Biochemist: The target is the bacterial ribonuclease VapC: MTGFLLDTNILSELTRAEPDSGVLAFLDDESDDVWLPSVAVYEAEYGLRLLPVGRRRDLLVASYASILATYSQRVLPFDRAAAEWAANLRAHARRVGRHVDLGDVLIAGTARANDLAVATRNVKDFEPLDVDVLNPWDSS

The starting nanobody is: EVQLVESGGGLVQPGRSLTLSCAASGFTFKYSASGWYRQAPGKQRELVAAITSYGTNLADSVKGRFTISRDNAKNSIYLQMNSLRPEDTALYYCAALAGRGGDLYWGQGTQVTVSS

Where do they meet?

Structural biologist: Every structure and outcome here is a prediction, with no binding measurements behind it. Numbering is sequential along each chain, not by antibody convention. The binder's CDR3 and framework gather around target Arg55, Arg56 and Leu59. CDR2 follows the helical surface from target Ala62 to Thr70, while CDR1 meets target Pro19 and Leu24.

Biochemist: Each round changes the incumbent, the best binder so far. What about Ser32 to Glu with Asn57 to Arg?

Structural biologist: The pair is predicted to be very harmful. Ser32 in CDR1 grazes target Ala17, and Asn57 in CDR2 rests against target Ala62. The variant cannot be placed reliably, so its contacts are unknown.

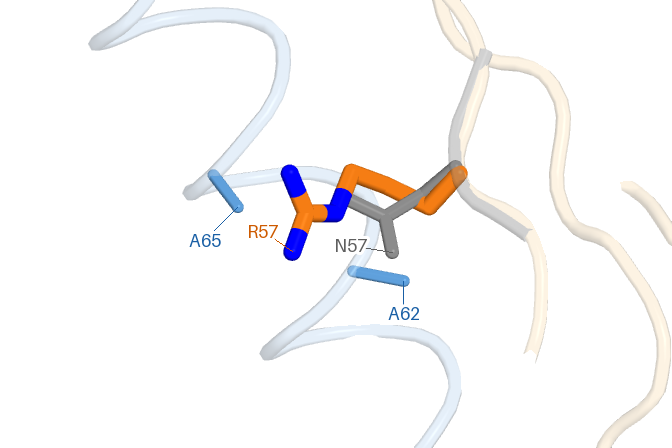
Asn57 to Arg, overlaid on the earlier pose near target Ala62 and Ala65, with the old side chain gray, the new orange and target residues blue. Each close-up shows one of several predicted models, with close polar atoms joined by dashes; the discussion ignores those that don't recur across predictions.

Biochemist: And Asn57 to Ile with Leu97 to Val?

Structural biologist: That underperforms badly in silico. Leu97 in CDR3 nestles against target Arg56, Leu59 and Leu60. Valine may be too short there, but the new pose is uncertain and Ile57 could share the blame.

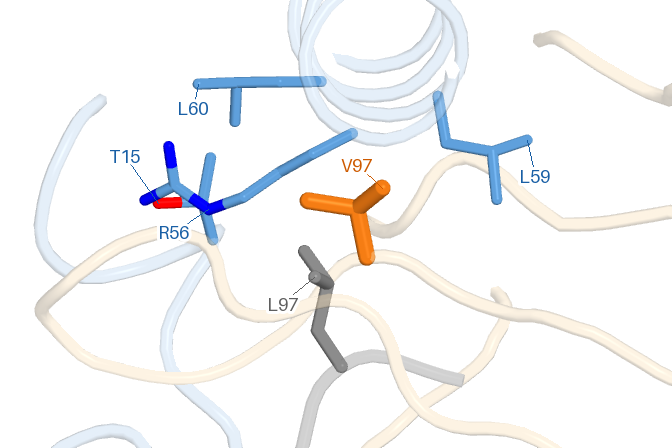
Leu97 to Val beside target Arg56, Leu59 and Leu60.

Biochemist: What about Leu97 to Tyr with Gly102 to Asp?

Structural biologist: It is expected to reduce affinity sharply. Tyr97 keeps leucine's partners and hydrogen-bonds to the backbone of target Arg56. Asp102 retains glycine's backbone bond to that arginine and adds a salt bridge to target Arg16. These apparent gains leave the result unexplained.

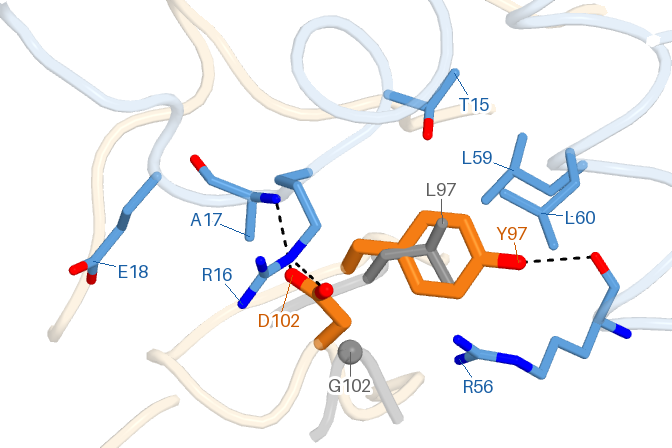
Leu97 to Tyr and Gly102 to Asp near target Arg16, Arg56 and Leu59.

Biochemist: Ser32 to Gln with Tyr54 to Ile?

Structural biologist: This is predicted to be harmless, with no real gain, so the incumbent stays. Gln32 hydrogen-bonds to the backbone of target Ala17. In CDR2, Ile54 keeps target Ile67 but trades Leu14 for packing against Thr70 and Tyr71, suggesting that the binder's aromatic ring is dispensable.

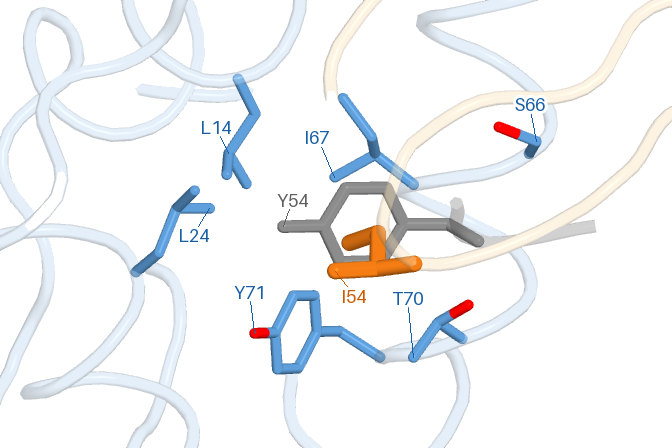
Tyr54 to Ile among target Leu14, Ile67, Thr70 and Tyr71.

Biochemist: How do Gly99 to Glu and Leu104 to Val fare?

Structural biologist: The variant is predicted to bind far more weakly. In the incumbent's CDR3, Gly99 skims target Ala17 and Leu104 lies against target Arg55 and Arg56. No dependable pose emerges to show what replaces those contacts.

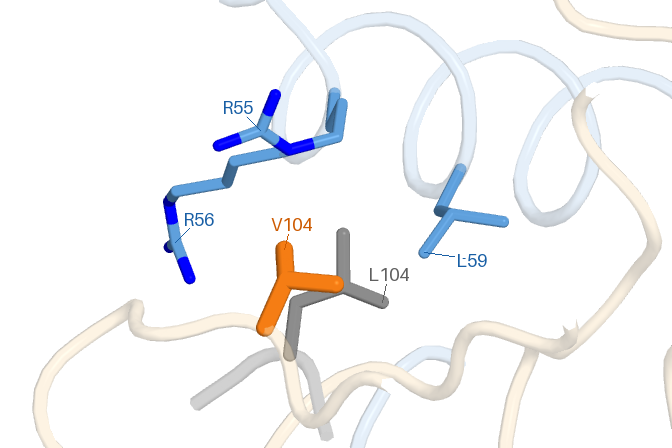
Leu104 to Val beside target Arg55, Arg56 and Leu59.

Biochemist: Ser32 to Met with Gly55 to Thr?

Structural biologist: Together they are predicted to be very harmful, and the binder's placement becomes uncertain. Gly55 only brushes target Ser66, but glycine may permit a CDR2 turn that threonine strains. Met32 could equally be responsible.

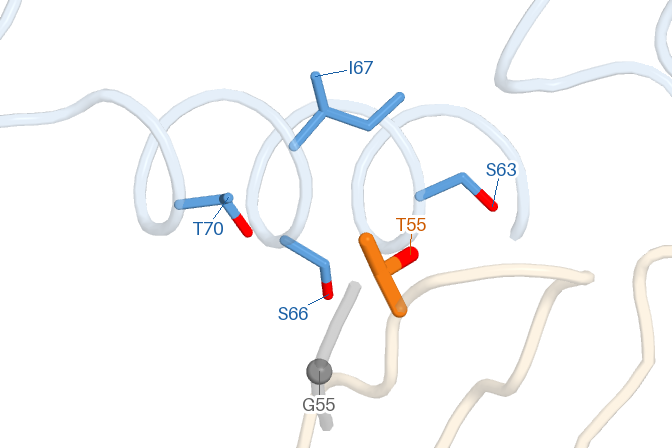
Gly55 to Thr near target Ser66 and Thr70.

Biochemist: Ala98 to Val with Leu104 to Ile?

Structural biologist: These CDR3 changes are expected to reduce affinity greatly. Residue 98 stays marginal to target Ala17. Ile104 keeps target Arg55, but both it and binder Leu97 lose target Arg56. Branching close to the backbone may shift the loop.

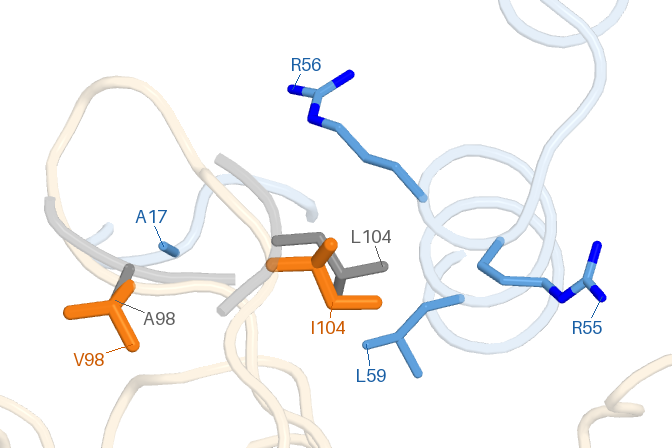
Ala98 to Val and Leu104 to Ile near target Ala17, Arg55 and Arg56.

Biochemist: What about Ser32 to Arg with Tyr54 to Val?

Structural biologist: This is predicted to bind more tightly and becomes the incumbent. Where serine hardly reaches target Ala17, Arg32 lies against it, bonds to its backbone and forms a salt bridge with target Glu18. Val54 preserves tyrosine's hydrophobic contacts with target Leu14 and Ile67. The charge pairing plausibly helps, though neither change is tested alone.

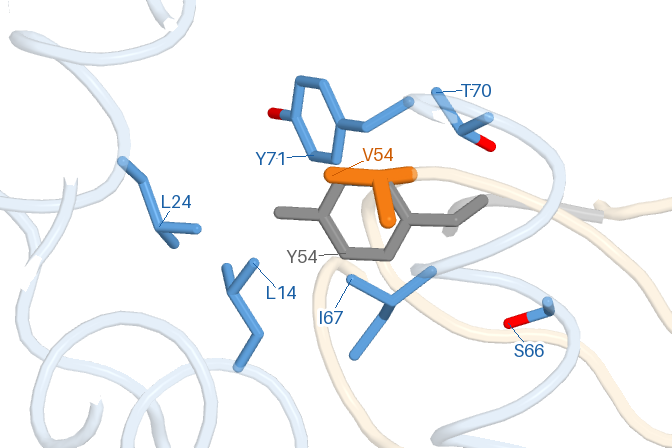
Tyr54 to Val among target Leu14, Ile67 and Thr70.

Biochemist: Gly101 to Ala with Leu104 to Val?

Structural biologist: That underperforms the new incumbent in silico. Ala101 loses glycine's faint touch on target Arg56, while Val104 reaches both Arg55 and Arg56. Elsewhere, binder Arg32 loses its bond to target Ala17 and binder Leu97 leaves target Leu59, so the cost may be indirect.

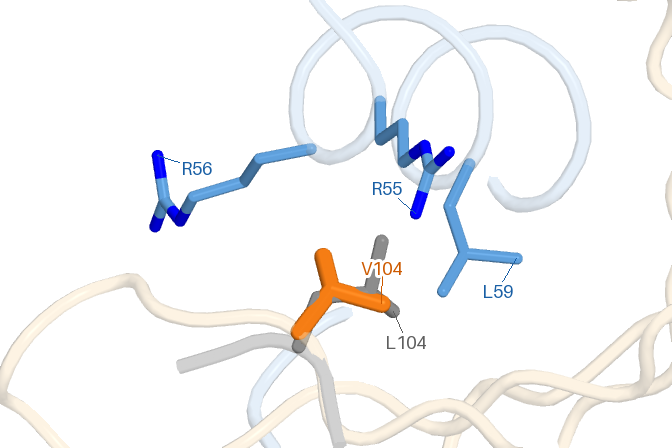
Leu104 to Val near target Arg55, Arg56 and Leu59.

Biochemist: Gly99 to Leu with Gly102 to Phe?

Structural biologist: They are predicted to be highly harmful, leaving no trustworthy pose. Gly102 holds target Arg56 through its backbone, which requires no side chain. Bulk at either glycine might prevent CDR3 from taking that shape.

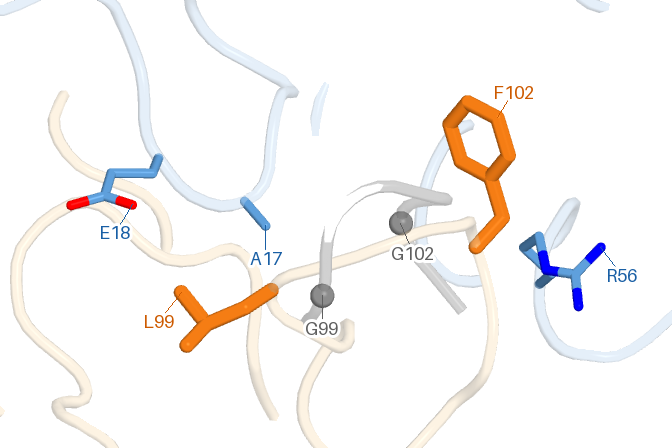
Gly99 to Leu and Gly102 to Phe near target Ala17, Glu18 and Arg56.

Biochemist: And Arg32 to Glu with Ala50 to Leu?

Structural biologist: The variant is predicted to bind much more weakly. Its pose is unresolved, but Glu32 would put a negative charge near target Glu18, arginine's salt-bridge partner. In CDR2, leucine might also crowd target Ala62, which Ala50 already touches.

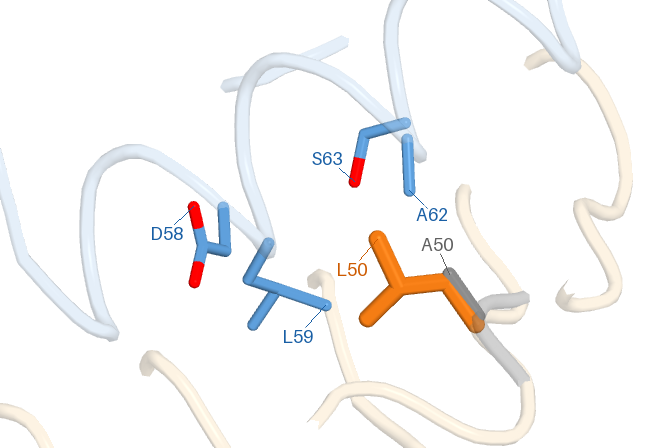
Ala50 to Leu, overlaid on the earlier pose near target Leu59 and Ala62.

Biochemist: Thr52 to Asn with Asn57 to Trp?

Structural biologist: These CDR2 changes are expected to enhance affinity, and both carry forward. Thr52 leans on target Ser63 and hydrogen-bonds to target Ser66. Asn52 keeps that bond and adds bonds to the side chain and backbone of Ser63, so an amide seems to suit this polar patch. Trp57 covers target Ala62 but gives up asparagine's contact with Ser66. Their contributions cannot be separated.

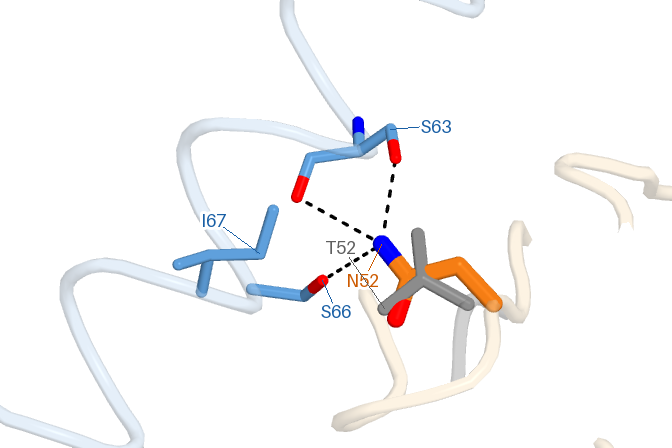
Thr52 to Asn beside target Ser63, Ser66 and Ile67.

Biochemist: Ala33 to Ile with Gly35 to Ile?

Structural biologist: This CDR1 pair underperforms severely in silico. Both isoleucines press against target Leu59, which Ala33 already contacts and Gly35 scarcely reaches. However, binder Leu47 loses Leu59, and binder Tyr37 loses its packing against target Arg55. The added bulk may displace the framework.

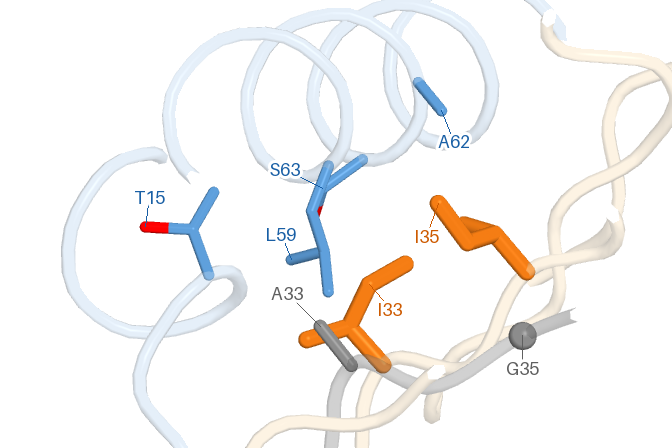
Ala33 to Ile and Gly35 to Ile near target Leu59 and Ser63.

Biochemist: Gly55 to Asp with Leu97 to Thr?

Structural biologist: That is expected to reduce affinity steeply, and no reliable arrangement emerges. Smaller, polar threonine probably suits target Leu59 and Leu60 poorly, though replacing Gly55 near target Ser66 and Thr70 may also matter.

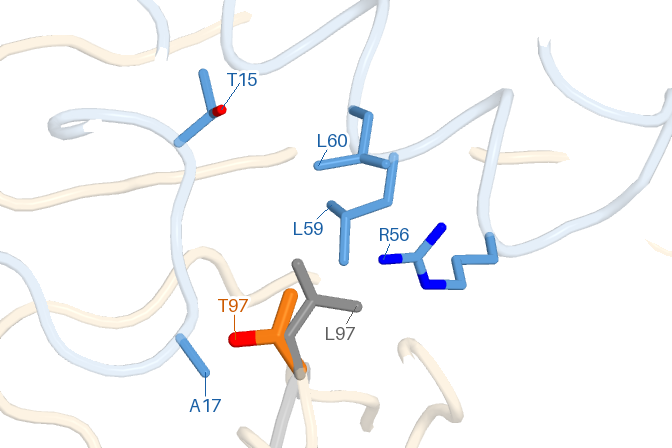
Leu97 to Thr, overlaid on the earlier pose near target Arg56, Leu59 and Leu60.

Biochemist: How do Tyr31 to Asn and Ser53 to Ala fare?

Structural biologist: They are predicted to be helpful, giving a new incumbent. In CDR1, Asn31 keeps target Leu24 but loses tyrosine's contact with target Pro19. In CDR2, Ala53 only skims Leu24, much as serine does. The contacts do not explain the gain.

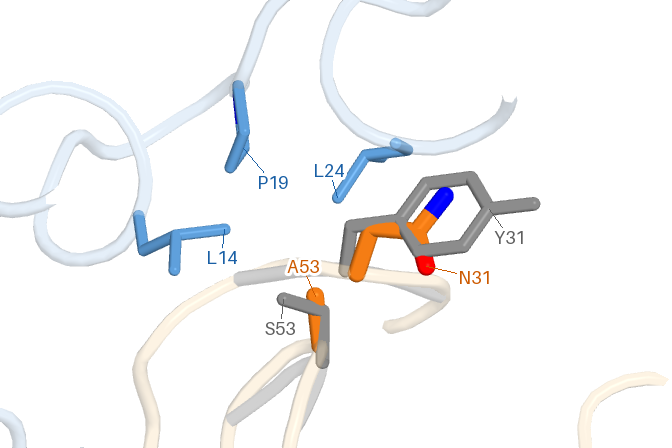
Tyr31 to Asn and Ser53 to Ala near target Leu14, Pro19 and Leu24.

Biochemist: Ser34 to Met with Trp57 to Met?

Structural biologist: This is predicted to bind more weakly. Residue 34 in CDR1 remains marginal to target Leu59, while Met57 extends beyond target Ala62 to Ala65 and Ser66. That broader contact gives no obvious reason for the decline.

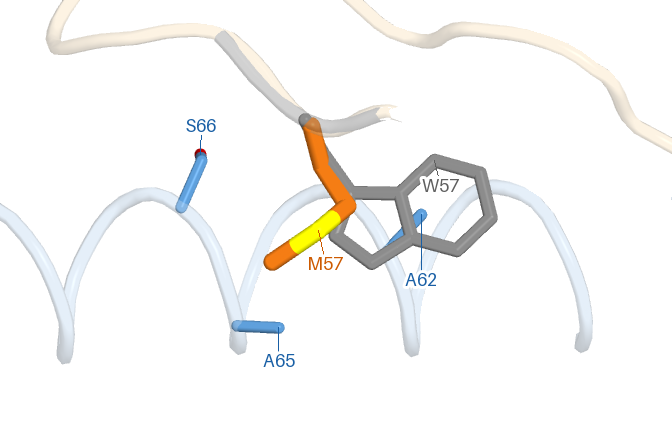
Trp57 to Met beside target Ala62, Ala65 and Ser66.

Biochemist: Arg32 to Lys with Leu104 to Phe?

Structural biologist: The pair underperforms by a wide margin in silico. Lys32 keeps the salt bridge to target Glu18, and Phe104 touches target Arg56 as well as Arg55. The cause is unclear, but preserving the charge does not protect this variant.

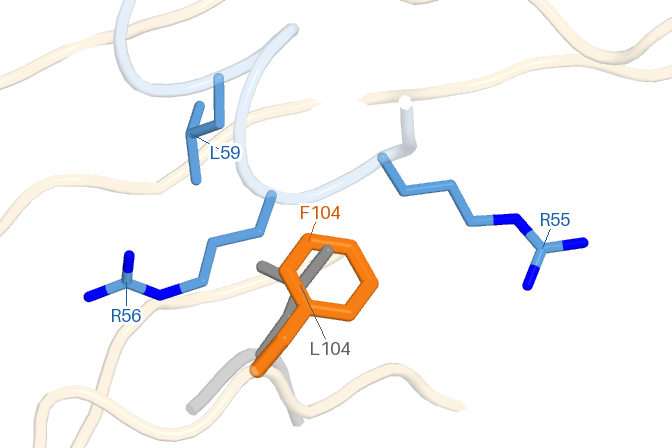
Leu104 to Phe beside target Arg55, Arg56 and Leu59.

Biochemist: Which design is best overall?

Structural biologist: The incumbent from round fifteen, which far outperforms the start in silico and has a confidently predicted interface. It carries Tyr31 to Asn, Ser32 to Arg, Thr52 to Asn, Ser53 to Ala, Tyr54 to Val and Asn57 to Trp.

Its sequence is: EVQLVESGGGLVQPGRSLTLSCAASGFTFKNRASGWYRQAPGKQRELVAAINAVGTWLADSVKGRFTISRDNAKNSIYLQMNSLRPEDTALYYCAALAGRGGDLYWGQGTQVTVSS

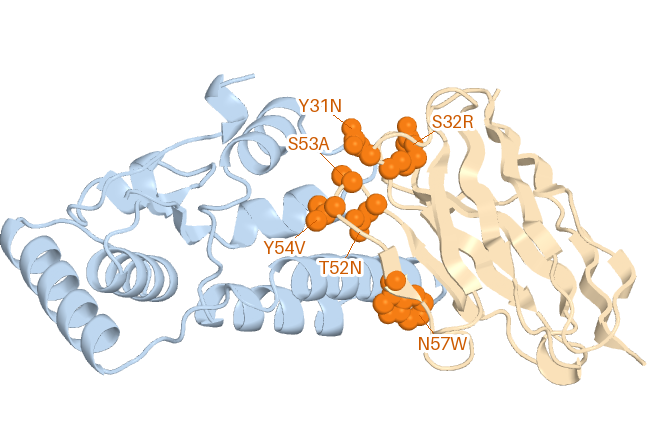
The final complex, with the target pale blue, the binder pale orange and side chains that differ from the start as orange spheres.

Biochemist: What does this target want from a binder?

Structural biologist: In CDR1, the predictions favor arginine at 32, reaching target Ala17 and Glu18, and accept asparagine at 31 beside target Leu24. In CDR2, they favor an amide at 52 for target Ser63 and Ser66, a small residue at 53, a compact hydrophobe at 54 for target Leu14 and Ile67, and tryptophan at 57 over target Ala62.

They also favor keeping the framework contacts: binder Tyr37, Gln44, Arg45 and Trp106 around target Arg55, and binder Leu47 against target Asp58 and Leu59. In CDR3, they retain Leu97 against target Leu59, Gly102 bonded to target Arg56, and Leu104 against target Arg55.

They disfavor variants that replace those CDR3 leucines or the loop glycines, put glutamate at 32, or add bulk at 33 and 35, even when new contacts appear. Because the changes all come in pairs, each preference for a single position remains an inference.